Interviewer: What is the target here?

Designer: It is an interferon a3-like protein from the fish Simochromis diagramma, and the sequence shown may be only one domain of it. Interferons are signalling proteins of antiviral defence. The binder is an antibody Fv, a heavy and a light variable domain. The effects we discuss are likely but unverified, because structures and outcomes alike are computed, not measured.

Interviewer: These are the sequences we start from, numbered sequentially along each chain.
Target sequence: MPLQDEDKLAFIVQILEEVAALFEEHRSSAPWEENTVENFLNIVNKQAEELRSCIGSHSYTTQKVQRRTEMYFKRLSNEILKKNGYSAEAWETIRNITKDHLSQCGFLVNSLGNAH
Starting antibody: VH: EVQLQESGPSLVKPSQTLSLTCSVTGDIYLVGYISWIRKFPGNKLEYMGYITSSGRARYHPSLKSRISITRDTSKNQYYLQLNSVTTEDTATYYCASSYLSVWGAGTTVTVSS VL: DIVLTQSPATLSVTPGDSVSLSCRASQSVYDFMHWYQQKSHESPRLLIKYGSDRMSGIPSRFSGSGSGTDFTLSINSVETEDFGMYFCQQGRGARSTFGGGTKLEIK

The predicted pose of the binder on its target:
């Protein structure tokens, strides 16, 4: 589905916030030490916070974006984590998907012409 | 700009459920997630939990057995429930937007028989 | 839980003085430390995020420094509007914690 770059950024910000919530919900099942999980959460939240400052007041952060985020996130949680018994490999898959979203953030911010 | 305002009872009896509402107005598209924080007598702040824009709630472990955070997006309202309160739950309760950047005015709740 | 210890508990100064408020974490929080101001009968206001990033609209006399376990909020030339409580906070998730606060009051 074609979103404008600002709406793509709003979608990624919401995904990052949902990933943080996912890790908090299931943190005892994660294969990593508590400090590693906490550091990952902090990094994800910091990036999301910085990106929120870049989202304009007219961005597509409406119910439509929220519904797409919820559907995407339900798929990640159910198809990767729950279906695979919350295995270490399933968590690494989530981590790698999150890193891909983070990699896209720099490109999208540059496309909007905003500097921090 | 987004505005937040807490509402609910100022007095709750021990063992009852404390129920508060956070009403959000203004640029509601920018609110992100909503957090609940409380300040005890003596100026101690405690982070209670949050609810994401998709409705997923997460709680501080010390409160997990008694707390519920929910929302009604059609009303732009967010709700806090705290079960089985004691006098130790007497505090000023705040809601706040994403990353605690905008806070409500707070509402003081006293738990007393 | 990560314990944040703020010192001093109370700091009495004359307007124009420069001051430093300390926040020490019980373990490293890297740069995930934030500072808030709360004046009497007001809600908290976010001043500094991530150790040193001043929020838009916050006067430049406020600055933050530190990383790891030791963090400082500095106020150059305190103004009468600056008196009140100051709190540090670590992290952004549900396990986030606050310091006990420092009261900045007029001498």
């Amino acid at each position: 589905m074609p979103l404008q770059d600002e709406d793509k950024l709003a979608f990624i910000v919401q995904i990052l916030e949902e990933v943080a919530a996912l890790f908090e919900e299931h943190r005892s099942s994660a294969p990593w030490e508590e400090n590693t999980v906490e550091n990952f959460l902090n990094i994800v939240n910091k990036q999301a916070e910085e990106l929120r400052s870049c989202i304009g007041s007219h961005s597509y952060t409406t119910q439509k974006v929220q519904r797409r985020t919820e559907m995407y996130f339900k798929r990640l949680s159910n198809e990767i984590l729950k279906k695979n018994g919350y295995s270490a490999e399933a968590w690494e898959t989530i981590r790698n998907i999150t890193k891909d979203h983070l990699s896209q953030c720099g490109f999208l911010v540059n496309s909007l012409g905003n500097a921090h | 700009e987004v505005q937040l305002q807490e509402s609910g009872p100022s007095l709750v009896k021990p063992s009852q459920t404390l129920s508060l509402t956070c009403s959000v107005t203004g640029d509601i598209y920018l609110v992100g997630y909503i957090s609940w924080i409380r300040k005890f007598p003596g100026n101690k702040l405690e982070y209670m939990g949050y609810i994401t824009s998709s409705g997923r709630a997460r709680y501080h472990p010390s409160l997990k057995s008694r707390i519920s955070i929910t929302r009604d997006t059609s009303k732009n309202q967010y709700y806090l429930q705290l079960n089985s309160v004691t006098t130790e739950d007497t505090a000023t309760y705040y809601c706040a937007s994403s990353y605690l950047s905008v806070w409500g005015a707070g509402t003081t709740v006293t738990v007393s028989s | 839980d990560i314990v944040l210890t703020q010192s001093p508990a109370t700091l009495s100064v004359t307007p124009g003085d420069s001051v430093s408020l300390s926040c020490r974490a019980s373990q490293s929080v890297y740069d995930f430390m934030h500072w808030y101001q709360q004046k009497s009968h007001e809600s908290p206001r976010l001043l500094i995020k991530y150790g040193s990033d001043r929020m838009s609209g916050i006067p430049s006399r406020f600055s933050g420094s530190g990383s790891g376990t030791d963090f400082t909020l500095s106020i150059n030339s305190v103004e009468t509007e600056d008196f009140g409580m100051y709190f540090c906070q670590q992290g952004r998730g549900a396990r986030s914690t606050f310091g006990g606060g420092t009261k900045l009051e007029i001498k």
Where does the antibody sit?

Designer: Mostly on helices, with a few loop residues at the edges. The surface is rich in acid: Glu17, Glu18, Glu24, Glu25, Glu34, Glu49 and Glu70. Between the acids lie basic Lys46 and Arg52, polar Asn42 and Asn45, and greasier spots at Ala21, Leu22, Ala48 and Phe73. I say "heavy" or "light" for every antibody residue; the others belong to the target.

Interviewer: The starting antibody is the first template. Round one pairs heavy serine 53 to phenylalanine, in CDR-H2, with light arginine 95 to isoleucine, in CDR-L3. What happens?

Designer: The pair is predicted to diminish binding, so the template stays. Heavy Ser53 rests against Gln66, while light Arg95 forms a salt bridge with Glu34 despite lying close to the like-charged Arg27. Neither new side chain gets a placement the model trusts. Isoleucine cannot replace a charge facing Glu34, which may contribute, but the two mutations are not separated.

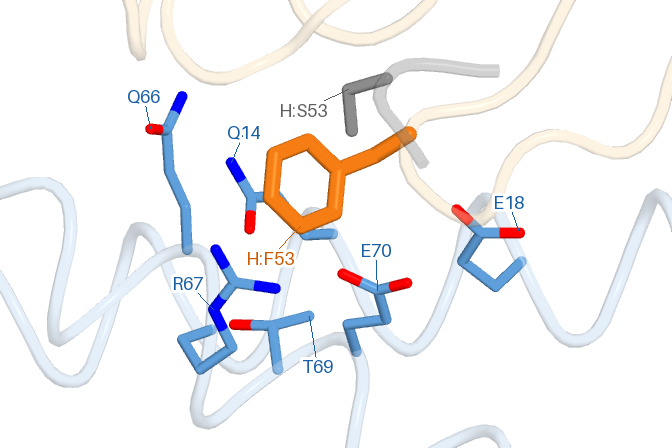
Heavy serine 53 to phenylalanine, with the old side chain in gray, the new one in orange and target residues, including Glu18, Gln66 and Glu70, in blue. Only one of the repeated predictions is pictured each time, with dashes for its possible hydrogen bonds; the text counts only contacts that most of the models share.

Interviewer: Next, light glycine 91 to lysine, also in CDR-L3.

Designer: This mutation is predicted to destabilize the complex, and the template is unchanged. Light Gly91 only brushes Asn42, and the model cannot settle where the lysine goes. Glycine has no side chain and lysine has a long one, so crowding is a plausible cause.

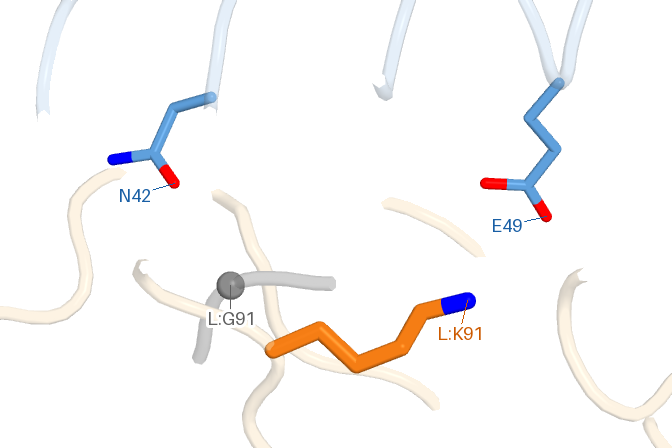
Light glycine 91 to lysine, near Asn42 and Glu49.

Interviewer: Then two together: heavy tyrosine 29 to tryptophan, in CDR-H1, and light glycine 93 to arginine, in CDR-L3.

Designer: Binding is predicted to diminish severely, and the template holds. Heavy Tyr29 lies against Thr62; light Gly93 lightly touches Glu24 and Asn45. No reliable contacts can be read for either replacement. Both are bulkier than what they replace, which may be the problem, though the round cannot say which one matters more.

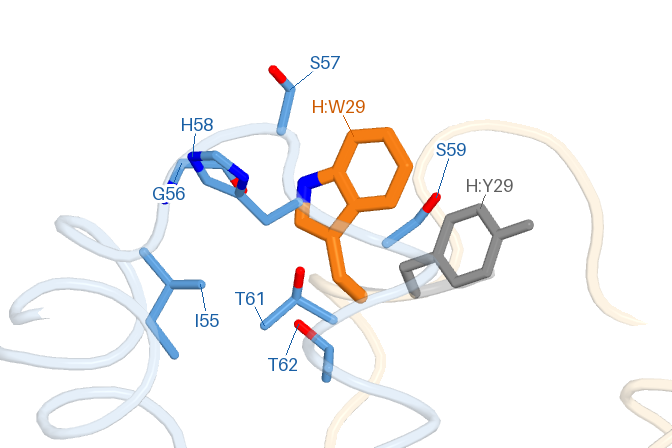
Heavy tyrosine 29 to tryptophan, near Ile55, Gly56, Thr61 and Thr62.

Interviewer: Heavy leucine 30 to serine, in CDR-H1, now comes with light arginine 95 to isoleucine.

Designer: Together they are predicted to destabilize the complex, so neither is carried forward. Heavy Leu30 makes only light contact with Arg52 and Gly56, whereas light Arg95 has its salt bridge to Glu34. The new side chains again lack a dependable position. The lost charge at light 95 is a possible reason, as in round one, but that mutation has yet to appear alone.

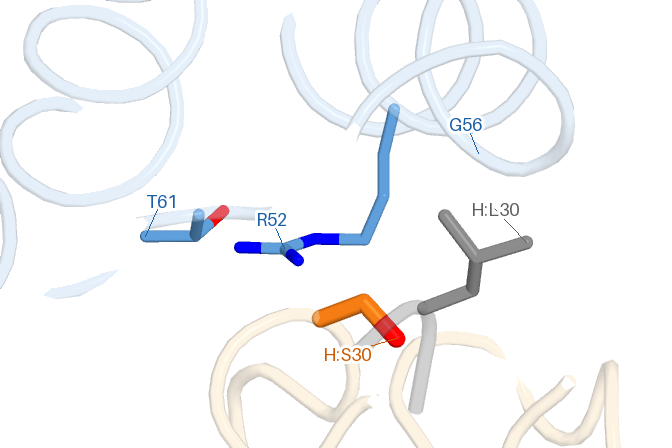
Heavy leucine 30 to serine, near Arg52, Gly56 and Thr61.

Interviewer: What about heavy threonine 52 to serine, in CDR-H2?

Designer: It is predicted to boost binding, and heavy Ser52 joins the template. Threonine both hydrogen-bonds to Glu18 and packs against it; serine keeps the hydrogen bond and drops the packing. Perhaps the smaller side chain simply fits better. Elsewhere, the backbones of heavy Leu30 and light Arg92 gain hydrogen bonds to Arg52 and Asn42, and light Tyr50 gains one to the backbone of Lys46. Heavy Arg58 loses its packing on Ala21.

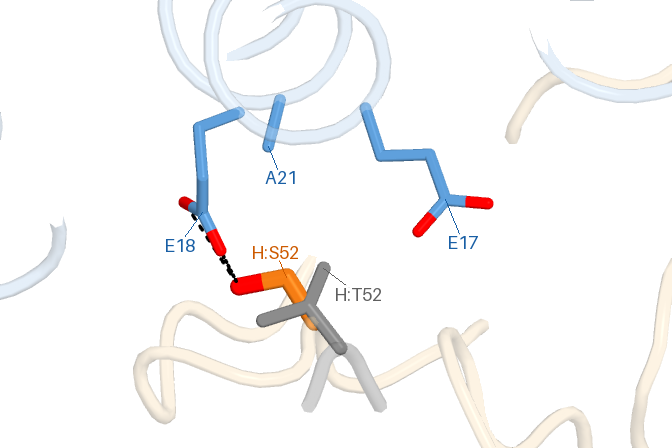
Heavy threonine 52 to serine, near Glu17, Glu18 and Ala21.

Interviewer: On that new template, heavy serine 54 to leucine, in CDR-H2.

Designer: This one is predicted to diminish binding, and serine 54 remains. Heavy Ser54 hydrogen-bonds to Glu18 through both backbone and side chain, and packs on Glu70. With leucine the whole antibody shifts, and the new side chain lands on Gln14, Glu17, Glu18 and Gln66. Those neighbours are all polar or charged, probably poor company for a greasy side chain. Heavy Tyr50 also loses its hydrogen bond to Glu24.

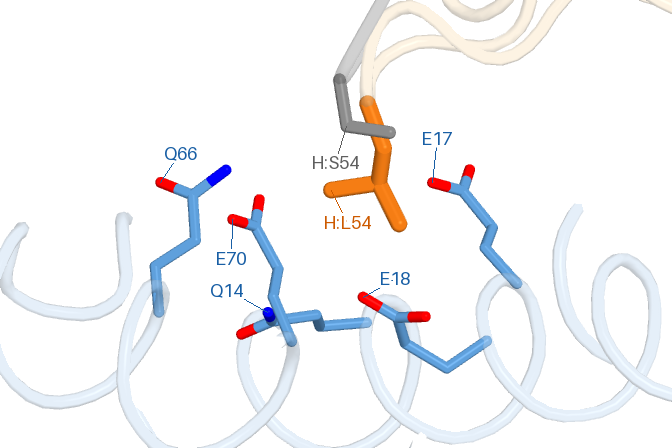
Heavy serine 54 to leucine, with the old antibody laid onto the new pose, near Gln14, Glu17, Glu18, Gln66 and Glu70.

Interviewer: Heavy valine 31 to arginine, in CDR-H1, together with light arginine 92 to proline, in CDR-L3?

Designer: The complex is predicted to be strongly destabilized, and the template stays put. Heavy Val31 has no steady contact with the target. Light Arg92 has several: a salt bridge with Glu49, packing on Asn45 and a backbone hydrogen bond to Asn42. The altered residues cannot be placed with confidence. Losing the charge opposite Glu49 may hurt, but this round alone does not divide the blame.

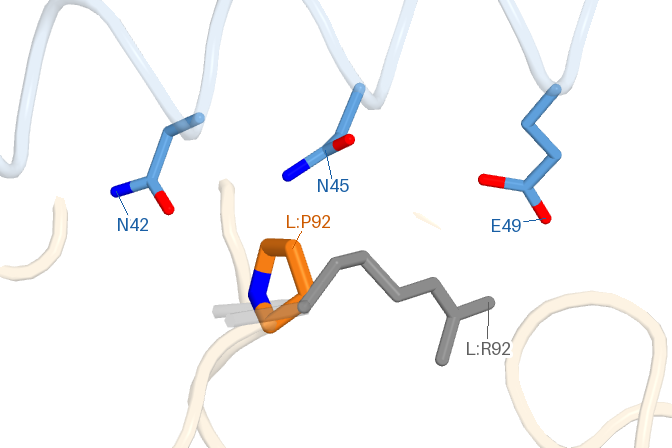
Light arginine 92 to proline, near Asn42, Asn45 and Glu49.

Interviewer: And light arginine 92 to proline by itself?

Designer: Even alone, it is predicted to diminish binding by a large margin; arginine is retained. The contacts at stake are those of the previous round, and proline's own remain unclear. So this mutation is enough for a large loss on this template, plausibly in part because uncharged proline cannot pair with Glu49. What heavy Arg31 adds stays unknown.

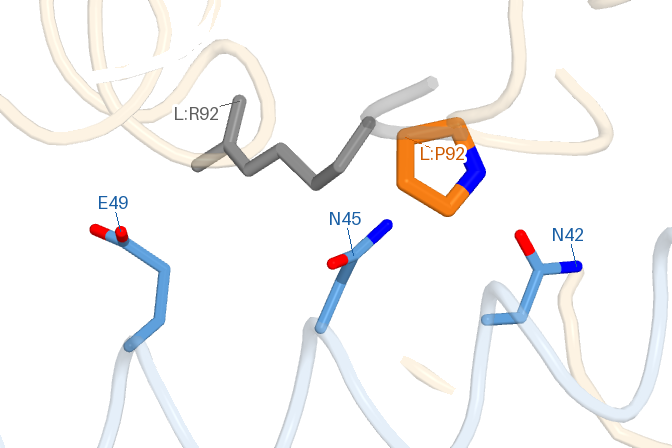
Light arginine 92 to proline as a single mutation, near Asn42, Asn45 and Glu49.

Interviewer: Two more in CDR-H2: heavy serine 53 to arginine and heavy arginine 58 to tyrosine.

Designer: A steep drop in binding is predicted, and the template keeps both original residues. Heavy Ser53 now hydrogen-bonds to Glu18. Heavy Arg58 forms a salt bridge with Glu25, packs on Glu24 and Glu25, and hydrogen-bonds to the backbone of Ala21. The model is unsure of both substitutes. Arginine is much larger than serine, so crowding at 53 is one possibility, but the pair is inseparable here.

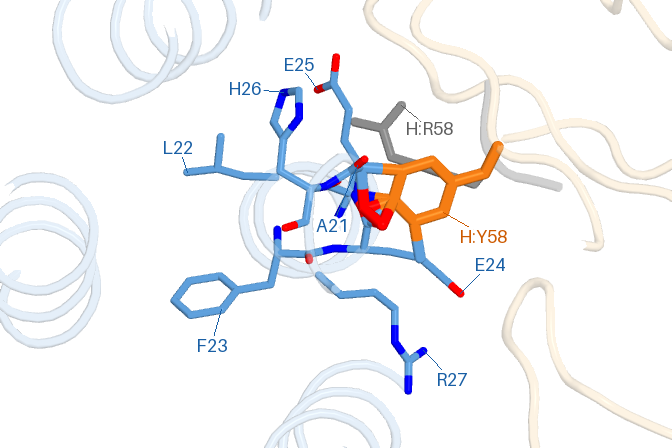
Heavy arginine 58 to tyrosine, near Ala21, Leu22, Glu24 and Glu25.

Interviewer: Light glutamine 27 to phenylalanine, in CDR-L1?

Designer: It is predicted to destabilize the complex, so glutamine stays. Light Gln27 hydrogen-bonds to Asn35; phenylalanine merely packs on it. An aromatic hydrocarbon ring is probably a weaker match for a polar partner. Light Lys49 does gain a salt bridge with Glu49, but light Tyr50 loses its hydrogen bond to the backbone of Lys46, and heavy Tyr99 its packing on Arg52.

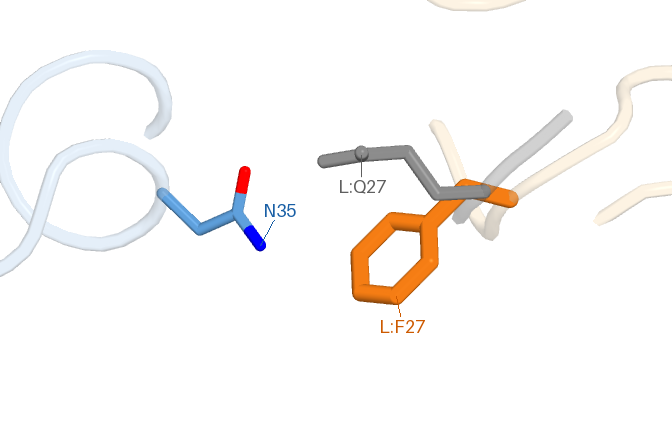
Light glutamine 27 to phenylalanine, near Asn35.

Interviewer: Light arginine 92 to proline again, now with light arginine 95 to tyrosine.

Designer: The two are predicted to diminish binding greatly, leaving the template as it is. They remove the salt bridges to Glu49 and Glu34, and no firm contacts replace them. Proline 92 alone already costs a great deal on this same template, so the round says little about tyrosine 95.

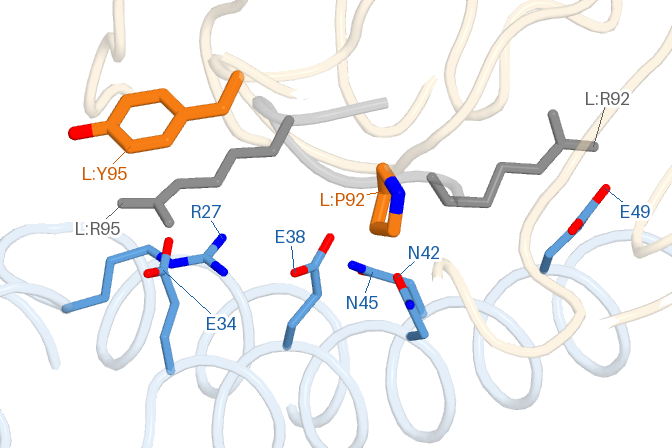
Light arginine 92 to proline and light arginine 95 to tyrosine, near Arg27, Glu34, Asn45 and Glu49.

Interviewer: Heavy serine 54 to leucine returns, this time with heavy arginine 58 to valine.

Designer: The pair is predicted to boost binding, and both mutations enter the template beside heavy Ser52. Leucine 54 now packs on Glu18, Thr69, Glu70 and Phe73, while valine 58 packs on Ala21, Glu24 and Glu25. The salt bridge from position 58 to Glu25 is gone. A likely reason for the gain is that leucine now has a greasy partner in Phe73, which it lacks when mutated alone. Valine 58 has no round of its own, so the credit belongs to the pair.

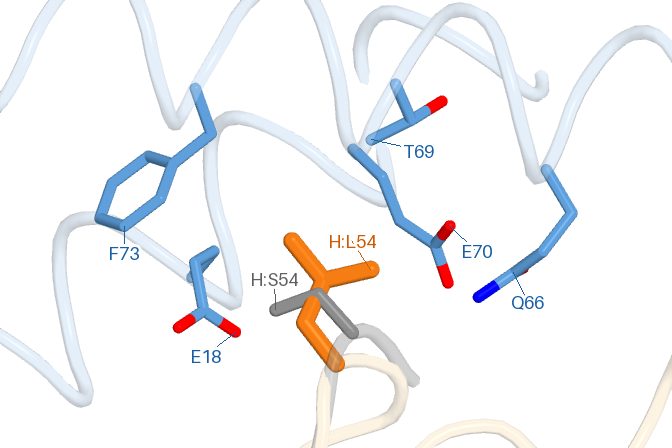
Heavy serine 54 to leucine, near Glu18, Thr69, Glu70 and Phe73.

Interviewer: Heavy arginine 56 to isoleucine, still in CDR-H2?

Designer: Binding is predicted to stay about the same, and the template keeps arginine. Heavy Arg56 has salt bridges with Glu18 and Glu25 and packs on Ala21, Leu22 and Glu25. Isoleucine gives up the charge pairs, keeps that packing and adds Phe73. Greasy contact may roughly offset the lost charge.

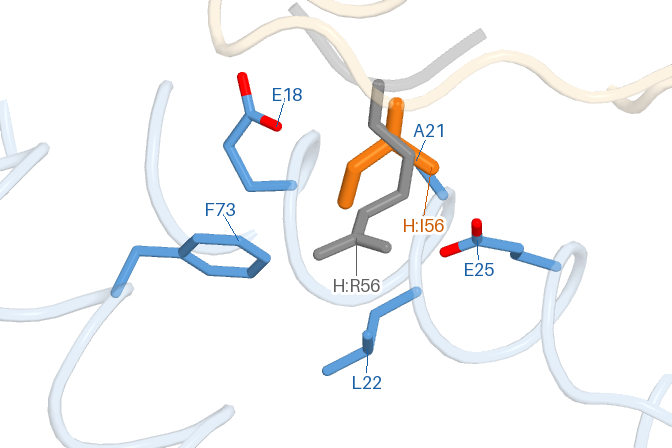
Heavy arginine 56 to isoleucine, near Glu18, Ala21, Leu22, Glu25 and Phe73.

Interviewer: Light phenylalanine 32 to methionine, in CDR-L1.

Designer: That is predicted to stabilize the complex, and light Met32 joins the template. The contacts do not explain it: phenylalanine packs on Asn42 and Lys46, methionine on Asn42 alone. Methionine's more flexible side chain may settle more easily, but that is only a guess.

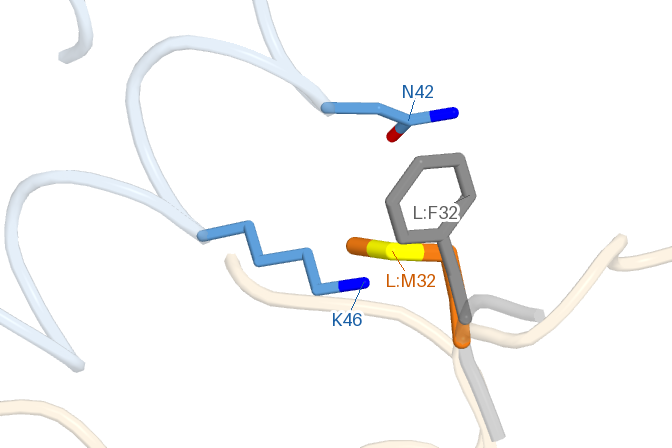
Light phenylalanine 32 to methionine, near Asn42 and Lys46.

Interviewer: Now CDR-H3, with heavy serine 98 to lysine and heavy tyrosine 99 to lysine.

Designer: They are predicted to diminish binding, and the template is kept. Lysine 98 trades packing on Arg52 for a salt bridge with Glu17. At 99, tyrosine hydrogen-bonds to Glu17 and packs on Glu17, Asn45, Ala48 and Glu49; lysine packs on Glu49 only. Losing the broad aromatic ring probably outweighs the added charge, though the two mutations are not tested apart.

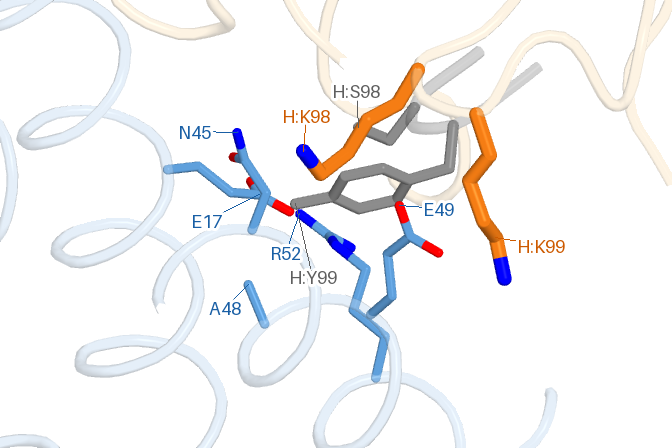
Heavy serine 98 to lysine and heavy tyrosine 99 to lysine, near Glu17, Asn45, Ala48, Glu49 and Arg52.

Interviewer: Heavy arginine 56 to isoleucine with light arginine 92 to proline?

Designer: Little change in binding is predicted, so the template stands. Isoleucine again swaps salt bridges for packing that includes Phe73. Proline 92 still packs on Asn45 but loses the salt bridge with Glu49 and a backbone hydrogen bond to Asn45. The contacts don't show why proline is tolerated here after its heavy cost earlier; the template has changed since, and isoleucine 56 is present too.

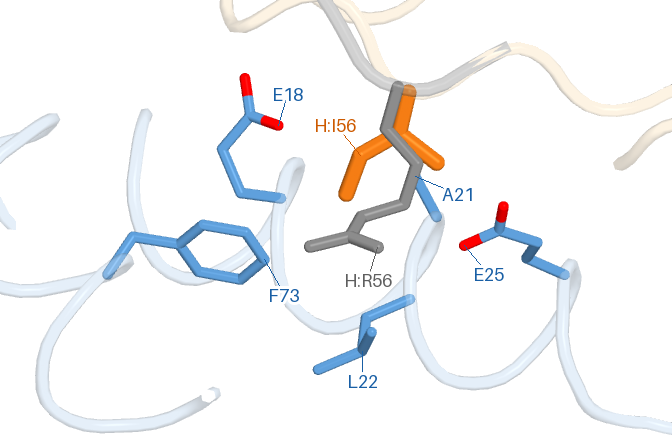
Heavy arginine 56 to isoleucine, near Glu18, Ala21, Leu22, Glu25 and Phe73.

Interviewer: Which design stands as the overall best?

Designer: The template from the light Met32 round. It carries heavy Ser52, Leu54 and Val58 plus light Met32, and is predicted to bind far better than the starting antibody.
Best design: VH: EVQLQESGPSLVKPSQTLSLTCSVTGDIYLVGYISWIRKFPGNKLEYMGYISSLGRAVYHPSLKSRISITRDTSKNQYYLQLNSVTTEDTATYYCASSYLSVWGAGTTVTVSS VL: DIVLTQSPATLSVTPGDSVSLSCRASQSVYDMMHWYQQKSHESPRLLIKYGSDRMSGIPSRFSGSGSGTDFTLSINSVETEDFGMYFCQQGRGARSTFGGGTKLEIK

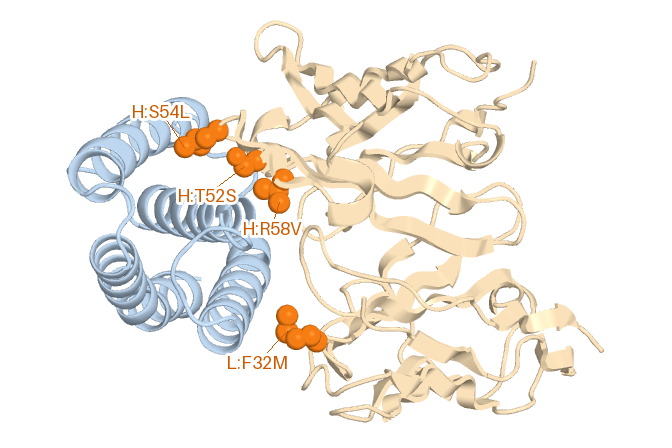
The whole complex, with the target in pale blue, the antibody in pale orange and the side chains that differ from the start as orange spheres.

Interviewer: So what does this target want from a binder?

Designer: The predictions favor a CDR-H2 that mixes small polar and greasy side chains. At heavy 52, serine suits Glu18 better than threonine. Heavy 53 seems to want something small, since phenylalanine and arginine both appear in losing pairs. Leucine at heavy 54 pays off together with valine at 58, where it reaches Phe73, but not beside arginine 58. Heavy 56 accepts arginine or isoleucine about equally.

In CDR-H3, tyrosine 99 looks worth keeping for its broad contact around Glu17 and Ala48, and extra lysines there are best avoided. On the light chain, the predictions favor polar glutamine at 27, methionine at 32 and glycine at 91. Arginine 95 faces Glu34, and every pair that replaces it loses, though it is never changed alone. Arginine 92 matters greatly on the earlier template and less on the later one, so its value depends on its surroundings. The broader caution is that matching charge to this acidic surface is not enough: a side chain also has to fit, and greasy ones need greasy neighbours.